Design review: a nanobody against an EthD domain-containing protein

The target, an EthD domain-containing protein from leotiomyceta: MTFSILLFNYRKPGVTPAEFRAKCEALIPLIKEITGQHFPLAHTRRYLLRTEGKGETERNPTTPATVPRGSQADFDYDAIAELTFADQAAFGKFIALMQEPDNAKRIAEAEDEVMDKTKSGIVVLGETIVTTKD

The starting nanobody: QVQLQESGGGLVQAGGSLRLSCAASGSTLDFWIMGWYRQAPGKLRELVAAIWRNDFTIYADSVKGRFTISRDNAKNTVYLQMNSLKAEDTAVYYCNAAAIRNNSDVVYWGQGTQVTVSS

A model of the two together, with the target as the first chain:
């Protein structure tokens, strides 16, 4: 049974959505270097579409999300990442490498350029069910 | 300053049990994860078990069913109950904990406690 998590990531004040995306994408090679064979089976990043304009929340006052239904407050994060591992033990090996002091420092320094870590979230996924048109 | 201190290590015969404790002092930080790691001589440090704020746990395959991690959030303390110990469990055991501090995810490590399992 695979083990998957979602990460909800928020950009720092003053960081643009484009800068956030670019720096987050630059983290992937670093994570691959640090974790090697224990990199997840998949690491998917999904970035909200944000444009310049009058926002409705304190966090995103000038870069609202594109929300056809719902509220801006429901979508104050900038990205959702999904990481999938073969099992919990595989996830544990990944975390161990990420938490080694030199590795954690490199990641933290890169993240601190663009991420608001005070708002970050991680949630464990239950069952994932996929239906395709075919 | 945050300090993690392990205790409860020692010498035990194979098949025996030990309970490790690790208390965080000098901090009111909310640790979102705490864990136990071990390192045998000449080997890389490996995860033994980790526990999240909501008591979600993971274990290394080599210890599943024998070890149990738990935490007491009010005391900022993590425990490792080690049952059915084997010679290959001999290592220095370290605890760690992570918190957000000044917008950074900071990982704190203890000094380690020796566990020796004799045949």
């Amino acid at each position: 049974m695979t083990f998957s998590i979602l990460l909800f990531n928020y950009r720092k004040p003053g960081v643009t959505p484009a800068e956030f995306r670019a720096k987050c994408e630059a983290l992937i090679p670093l994570i691959k270097e640090i974790t090697g064979q224990h990199f997840p089976l998949a690491h998917t990043r999904r970035y909200l579409l944000r444009t310049e304009g009058k926002g409705e929340t304190e966090r995103n006052p000038t870069t609202p999300a594109t929300v056809p239904r719902g509220s801006q407050a429901d979508f104050d994060y900038d990205a959702i990442a999904e990481l999938t591992f073969a099992d919990q033990a595989a996830f544990g090996k990944f975390i161990a490498l990420m938490q080694e002091p030199d590795n954690a420092k490199r990641i933290a320094e890169a993240e601190d350029e663009v991420m608001d870590k005070t708002k970050s979230g991680i949630v464990v996924l239950g069952e994932t069910i996929v239906t395709t048109k075919d | 300053q945050v300090q993690l201190q392990e205790s409860g290590g020692g010498l035990v015969q194979a098949g025996g049990s030990l309970r490790l404790s690790c208390a965080a002092s000098g901090s009111t930080l909310d640790f979102w994860i705490m864990g136990w790691y071990r390192q045998a001589p000449g080997k890389l440090r490996e995860l033994v078990a980790a526990i999240w704020r909501n008591d979600f746990t993971i274990y290394a395959d080599s210890v599943k069913g024998r070890f149990t991690i738990s935490r007491d959030n009010a005391k900022n303390t993590v425990y490792l109950q080690m049952n059915s110990l084997k010679a290959e469990d001999t290592a220095v055991y370290y605890c760690n904990a992570a918190a957000i501090r000044n917008n950074s995810d900071v990982v704190y490590w203890g000094q380690g406690t020796q566990v020796t399992v004799s045949s």

Numbering is sequential along each chain, with no antibody scheme. All structures and binding effects are computed, not measured.

The site spans several target helices, neighbouring loops and strand residues. The binder's CDR1 and CDR2 cover a largely hydrophobic patch of Phe3, Phe91, Ile122 and Val124. Its framework and CDR3 meet around the target's Gln99, and CDR3 continues to the stretch from Met115 to Thr118. The starting design is the first baseline.

Trial 1. With isoleucine in place of Trp32 (CDR1), asparagine in place of Phe56 and tyrosine in place of Ile58 (CDR2), and glutamate in place of Ile100 (CDR3), predicted affinity is far lower. The original residues cover the target's Ile122, Phe3, Val124, Phe91 and Lys117, among others. The variant has no reliable pose, so no single change can be blamed.

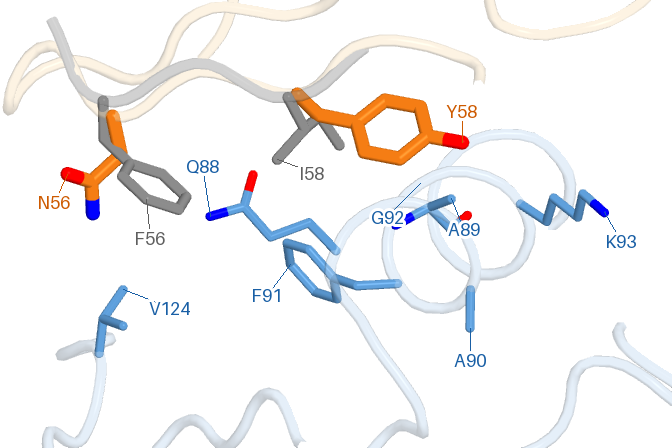
Tyr58 and Asn56 overlaid on the baseline pose near the target's Gln88, Phe91 and Val124, with old side chains gray, new ones orange and target residues blue. Only one of the repeated predictions is pictured each time, with dashes for its possible hydrogen bonds; some don't hold up in repeat predictions, and the text doesn't count them.

Trial 2. Glycine in place of Asp55, in CDR2, shifts predicted binding unfavorably. Neither residue keeps a steady hold on the target, so contacts do not explain the loss.

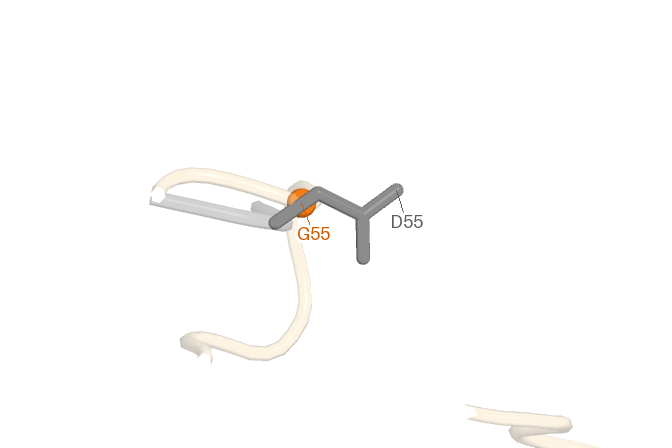
Glycine in place of Asp55, with no target residue near enough to draw.

Trial 3. With serine in place of Asp105 in CDR3, predicted affinity falls sharply. Both residues only graze the target, but the binder's Asn103 loses its hydrogen bond to the Met115 backbone and its packing on Asp116. Aspartate may help position the loop.

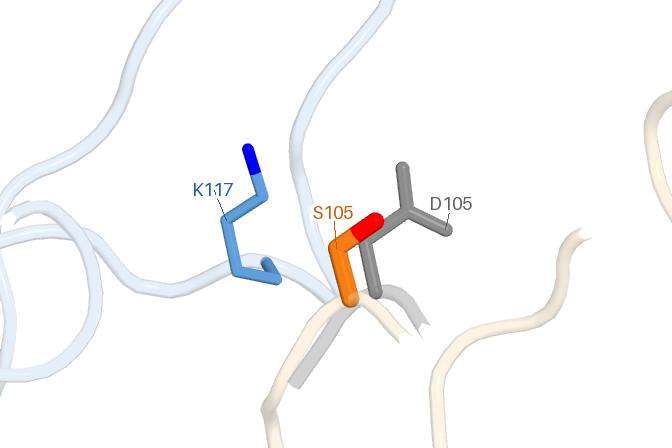
Serine in place of Asp105, beside the target's Lys117.

Trial 4. Glutamine in place of Ile33 (CDR1), leucine in place of Phe56, asparagine in place of Ile58 and asparagine in place of Asp105 give a large predicted loss. No dependable pose emerges. Removing an aromatic ring and adding an amide beside the target's hydrophobic patch could contribute, but neither is isolated.

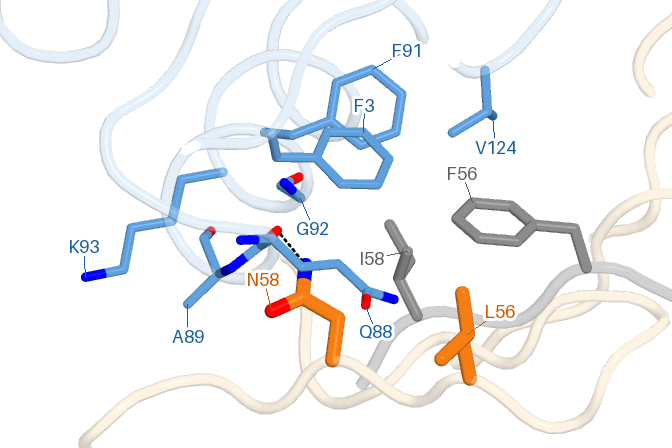
Asn58 and Leu56 near the target's Phe3, Gln88, Phe91 and Val124.

Trial 5. Tyrosine in place of Ile100 appears to give much lower affinity than the baseline in the model. Isoleucine rests on the target's Lys117 and Thr118, whereas the variant cannot be placed confidently. The ring may be too bulky here.

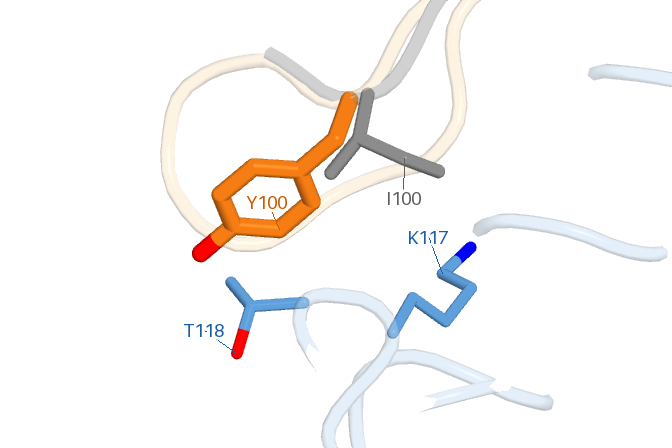
Tyrosine in place of Ile100, by the target's Lys117 and Thr118.

Trial 6. Leucine in place of Asn96, in CDR3, moves predicted binding steeply downward. Leucine's side chain cannot replace asparagine's hydrogen bond to the target's Gln99, and the binder's Tyr37 loses its bond to Gln99 too. A new salt bridge from binder Asp105 to target Lys117 evidently does not compensate.

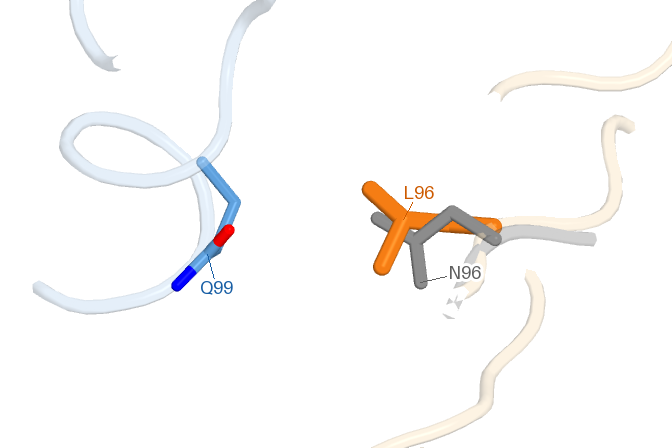
Leucine in place of Asn96, beside the target's Gln99.

Trial 7. With aspartate in place of Ala98 in CDR3, predicted affinity rises, and this becomes the baseline. Alanine has no steady contact and aspartate only brushes the target's Gln99, so the benefit may be indirect. The binder's Trp52 gains packing on Val124, and its Asp105 pairs with Lys117, though near the like-charged Glu111. Packing on the target's Thr118 and Pro101 is lost.

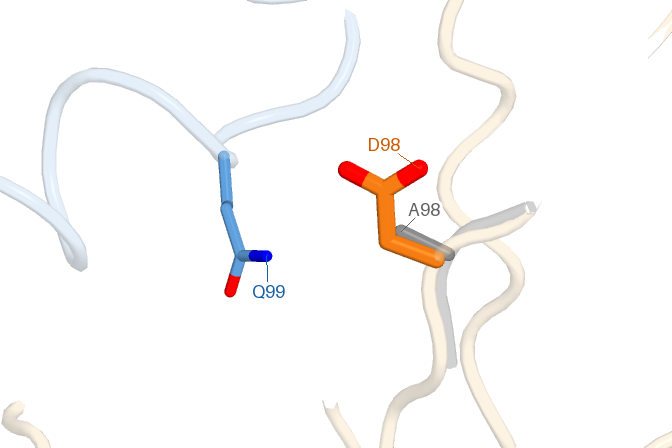
Aspartate in place of Ala98, near the target's Gln99.

Trial 8. Phenylalanine in place of Trp52, in CDR2, yields a predicted gain and is carried forward. It keeps tryptophan's contacts with the target's Phe91 and Val124 but gives up Phe3. The smaller ring may sit more comfortably, though the contacts alone do not show why.

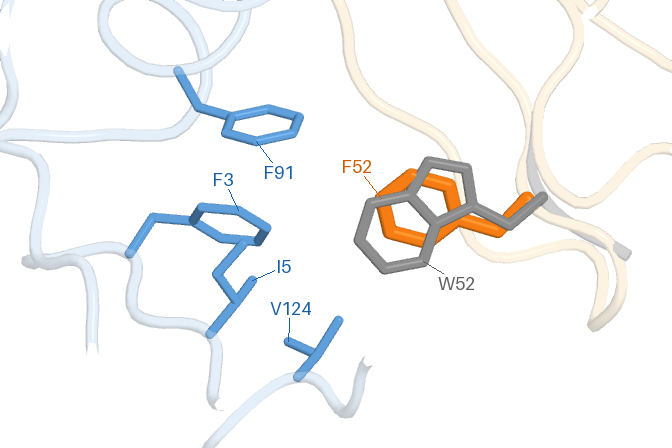
Phenylalanine in place of Trp52, among the target's Phe3, Ile5, Phe91 and Val124.

Trial 9. With valine in place of Phe52 and, in CDR3, tyrosine in place of Asn96, threonine in place of Ser104 and leucine in place of Val107, modelled affinity is far below the baseline's. The pose is uncertain. The variant gives up both the ring against the target's Phe91 and the amide bonded to Gln99, and either could matter.

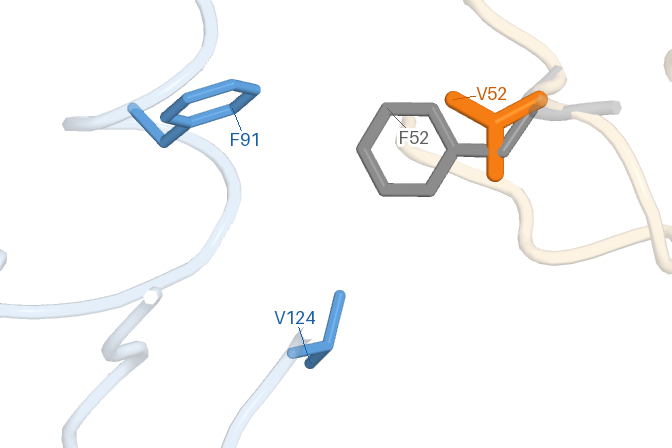
Valine in place of Phe52, overlaid on the baseline pose by the target's Phe91 and Val124.

Trial 10. Serine in place of Ile100, introduced into the baseline, weakens predicted binding. Packing on the target's Lys117 fades to a light touch, and the binder's Asn103 loses hydrogen bonds to Asp112 and the Met115 backbone. Taken with the tyrosine result, this suggests a need for a medium-sized aliphatic side chain.

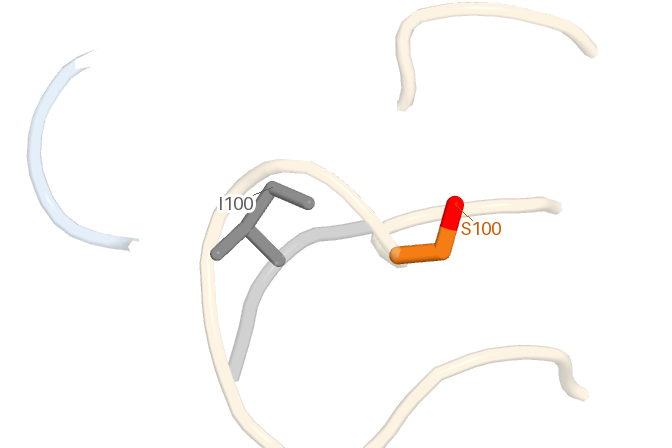
Serine in place of Ile100, with the old binder laid onto the new pose and no target residue in range.

Trial 11. With phenylalanine in place of Trp32, phenylalanine in place of Tyr59 (CDR2), and leucine in place of both Asn103 and Asp105, predicted affinity drops heavily. No trustworthy pose remains. Leucine side chains can supply neither Asn103's hydrogen bonds nor Asp105's salt bridge to the target's Lys117, a plausible but unisolated cause.

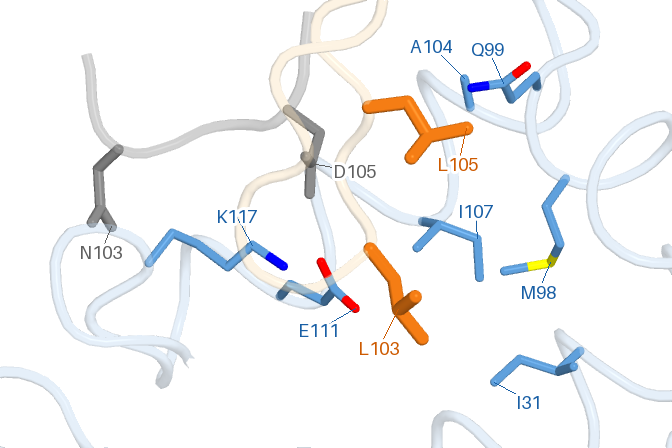
Leu103 and Leu105 overlaid on the baseline pose near the target's Gln99, Glu111 and Lys117.

Trial 12. Glycine in place of Asp55 and alanine in place of Thr57 (CDR2), with valine in place of Arg101 and arginine in place of Ser104 (CDR3), bring a predicted gain. All four enter the baseline. Where serine only skims the helix, arginine lies along the target's Ala108, Glu109 and Asp112 and forms a salt bridge with Asp112, although binder Arg45 loses its bridge to Glu100. The other three positions make little or no contact. Arginine suits this acidic surface, but it is never tested alone, so the credit stays with the group.

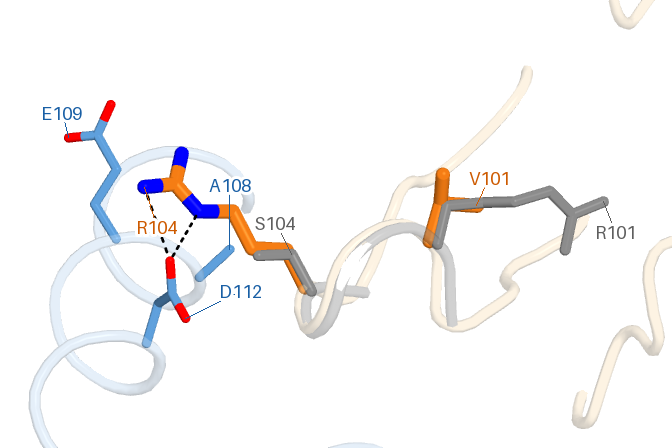
Arg104 and Val101, with the target's Ala108, Glu109 and Asp112.

Trial 13. Tyrosine in place of Asp105 gives seemingly far lower computed affinity than the baseline. It trades the salt bridge with the target's Lys117 for a hydrogen bond to Gln99. Other polar contacts appear, but binder Trp32 leaves Ile122 and Asn103 releases Asp112. As with serine, replacing this aspartate seems to unsettle its neighbours.

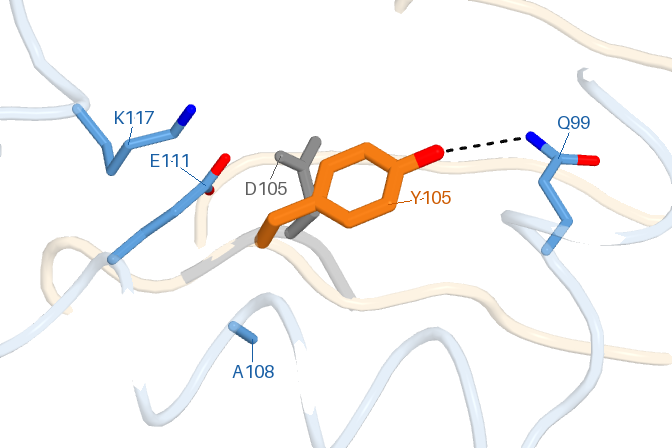
Tyrosine in place of Asp105, among the target's Gln99, Ala108, Glu111 and Lys117.

Trial 14. Tyrosine in place of Phe56 leaves predicted binding about where it was, and the baseline keeps phenylalanine. The ring still lies against the target's Phe3, while a hydrogen bond replaces packing on Gln88, apparently an even exchange.

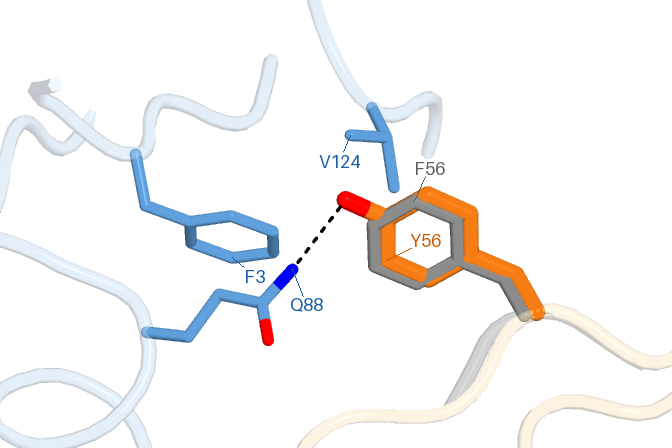
Tyrosine in place of Phe56, near the target's Phe3, Gln88 and Val124.

Trial 15. With lysine in place of Ile33, tyrosine in place of Phe52, proline in place of Ala57 and glycine in place of Val107, predicted affinity falls a long way. The model finds no convincing pose. A hydroxyl beside the target's Phe91, a charge near Ile95, lost packing on Gln99 and a constrained CDR2 are all possible causes.

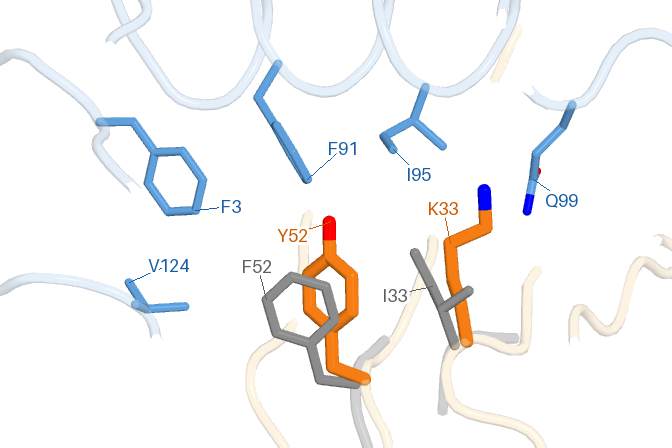
Tyr52 and Lys33 overlaid on the baseline pose near the target's Phe91, Ile95, Gln99 and Val124.

Trial 16. Leucine in place of both Trp32 and Ile58, serine in place of Asp98 and arginine in place of Asn103 produce a large predicted loss, with no settled pose. Arginine may be too long to reproduce asparagine's bonds to the target's Met115 and Lys117 backbone, but the changes cannot be separated.

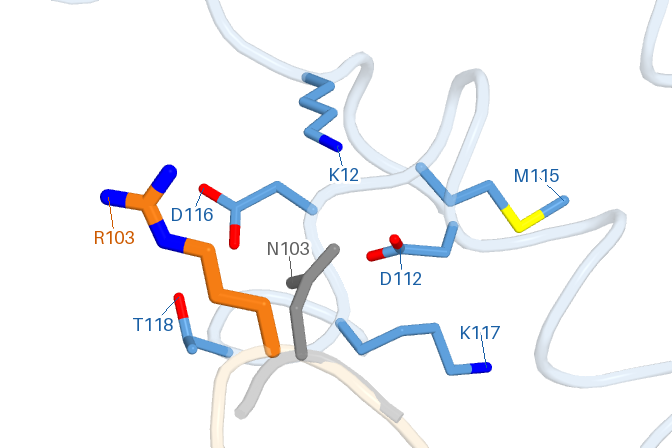
Arginine in place of Asn103, by the target's Asp112, Met115 and Lys117.

The best design is that of trial 12, carrying Phe52, Gly55, Ala57, Asp98, Val101 and Arg104. It is predicted to bind far better than the start, with a confidently modelled interface.

Its sequence: QVQLQESGGGLVQAGGSLRLSCAASGSTLDFWIMGWYRQAPGKLRELVAAIFRNGFAIYADSVKGRFTISRDNAKNTVYLQMNSLKAEDTAVYYCNADAIVNNRDVVYWGQGTQVTVSS

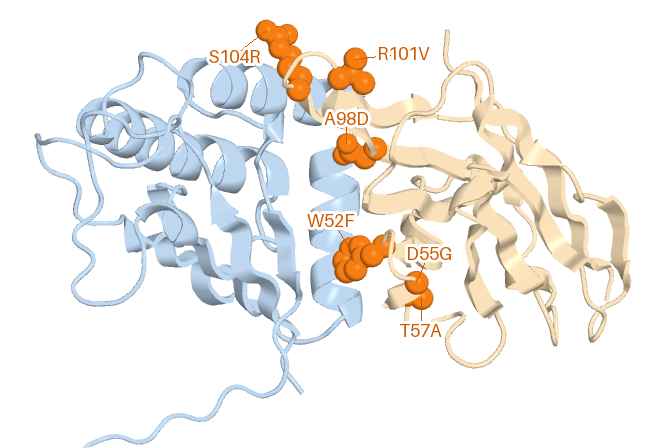
The final complex, with the target pale blue, the binder pale orange and side chains that differ from the start as orange spheres.

The predictions favor hydrophobic cover for the target's Phe3, Phe91, Ile122 and Val124. On the binder, that means phenylalanine rather than tryptophan at 52 and either phenylalanine or tyrosine at 56. Trp32 and Ile58 complete the cover, though neither is changed alone. Around the target's Gln99, the modelled interface uses hydrogen bonds from Tyr37 and Asn96, packing from Val107 and Trp109, and aspartate rather than alanine at 98.

Toward the target's Lys117, the predictions favor isoleucine at 100, aspartate at 105 and the backbone hydrogen bonds of Asn103. Arginine at 104 complements the target's Asp112, with support only from a combined change. The predictions argue against leucine at 96, serine or tyrosine at 100 or 105, and replacing several packing or hydrogen-bonding residues at once.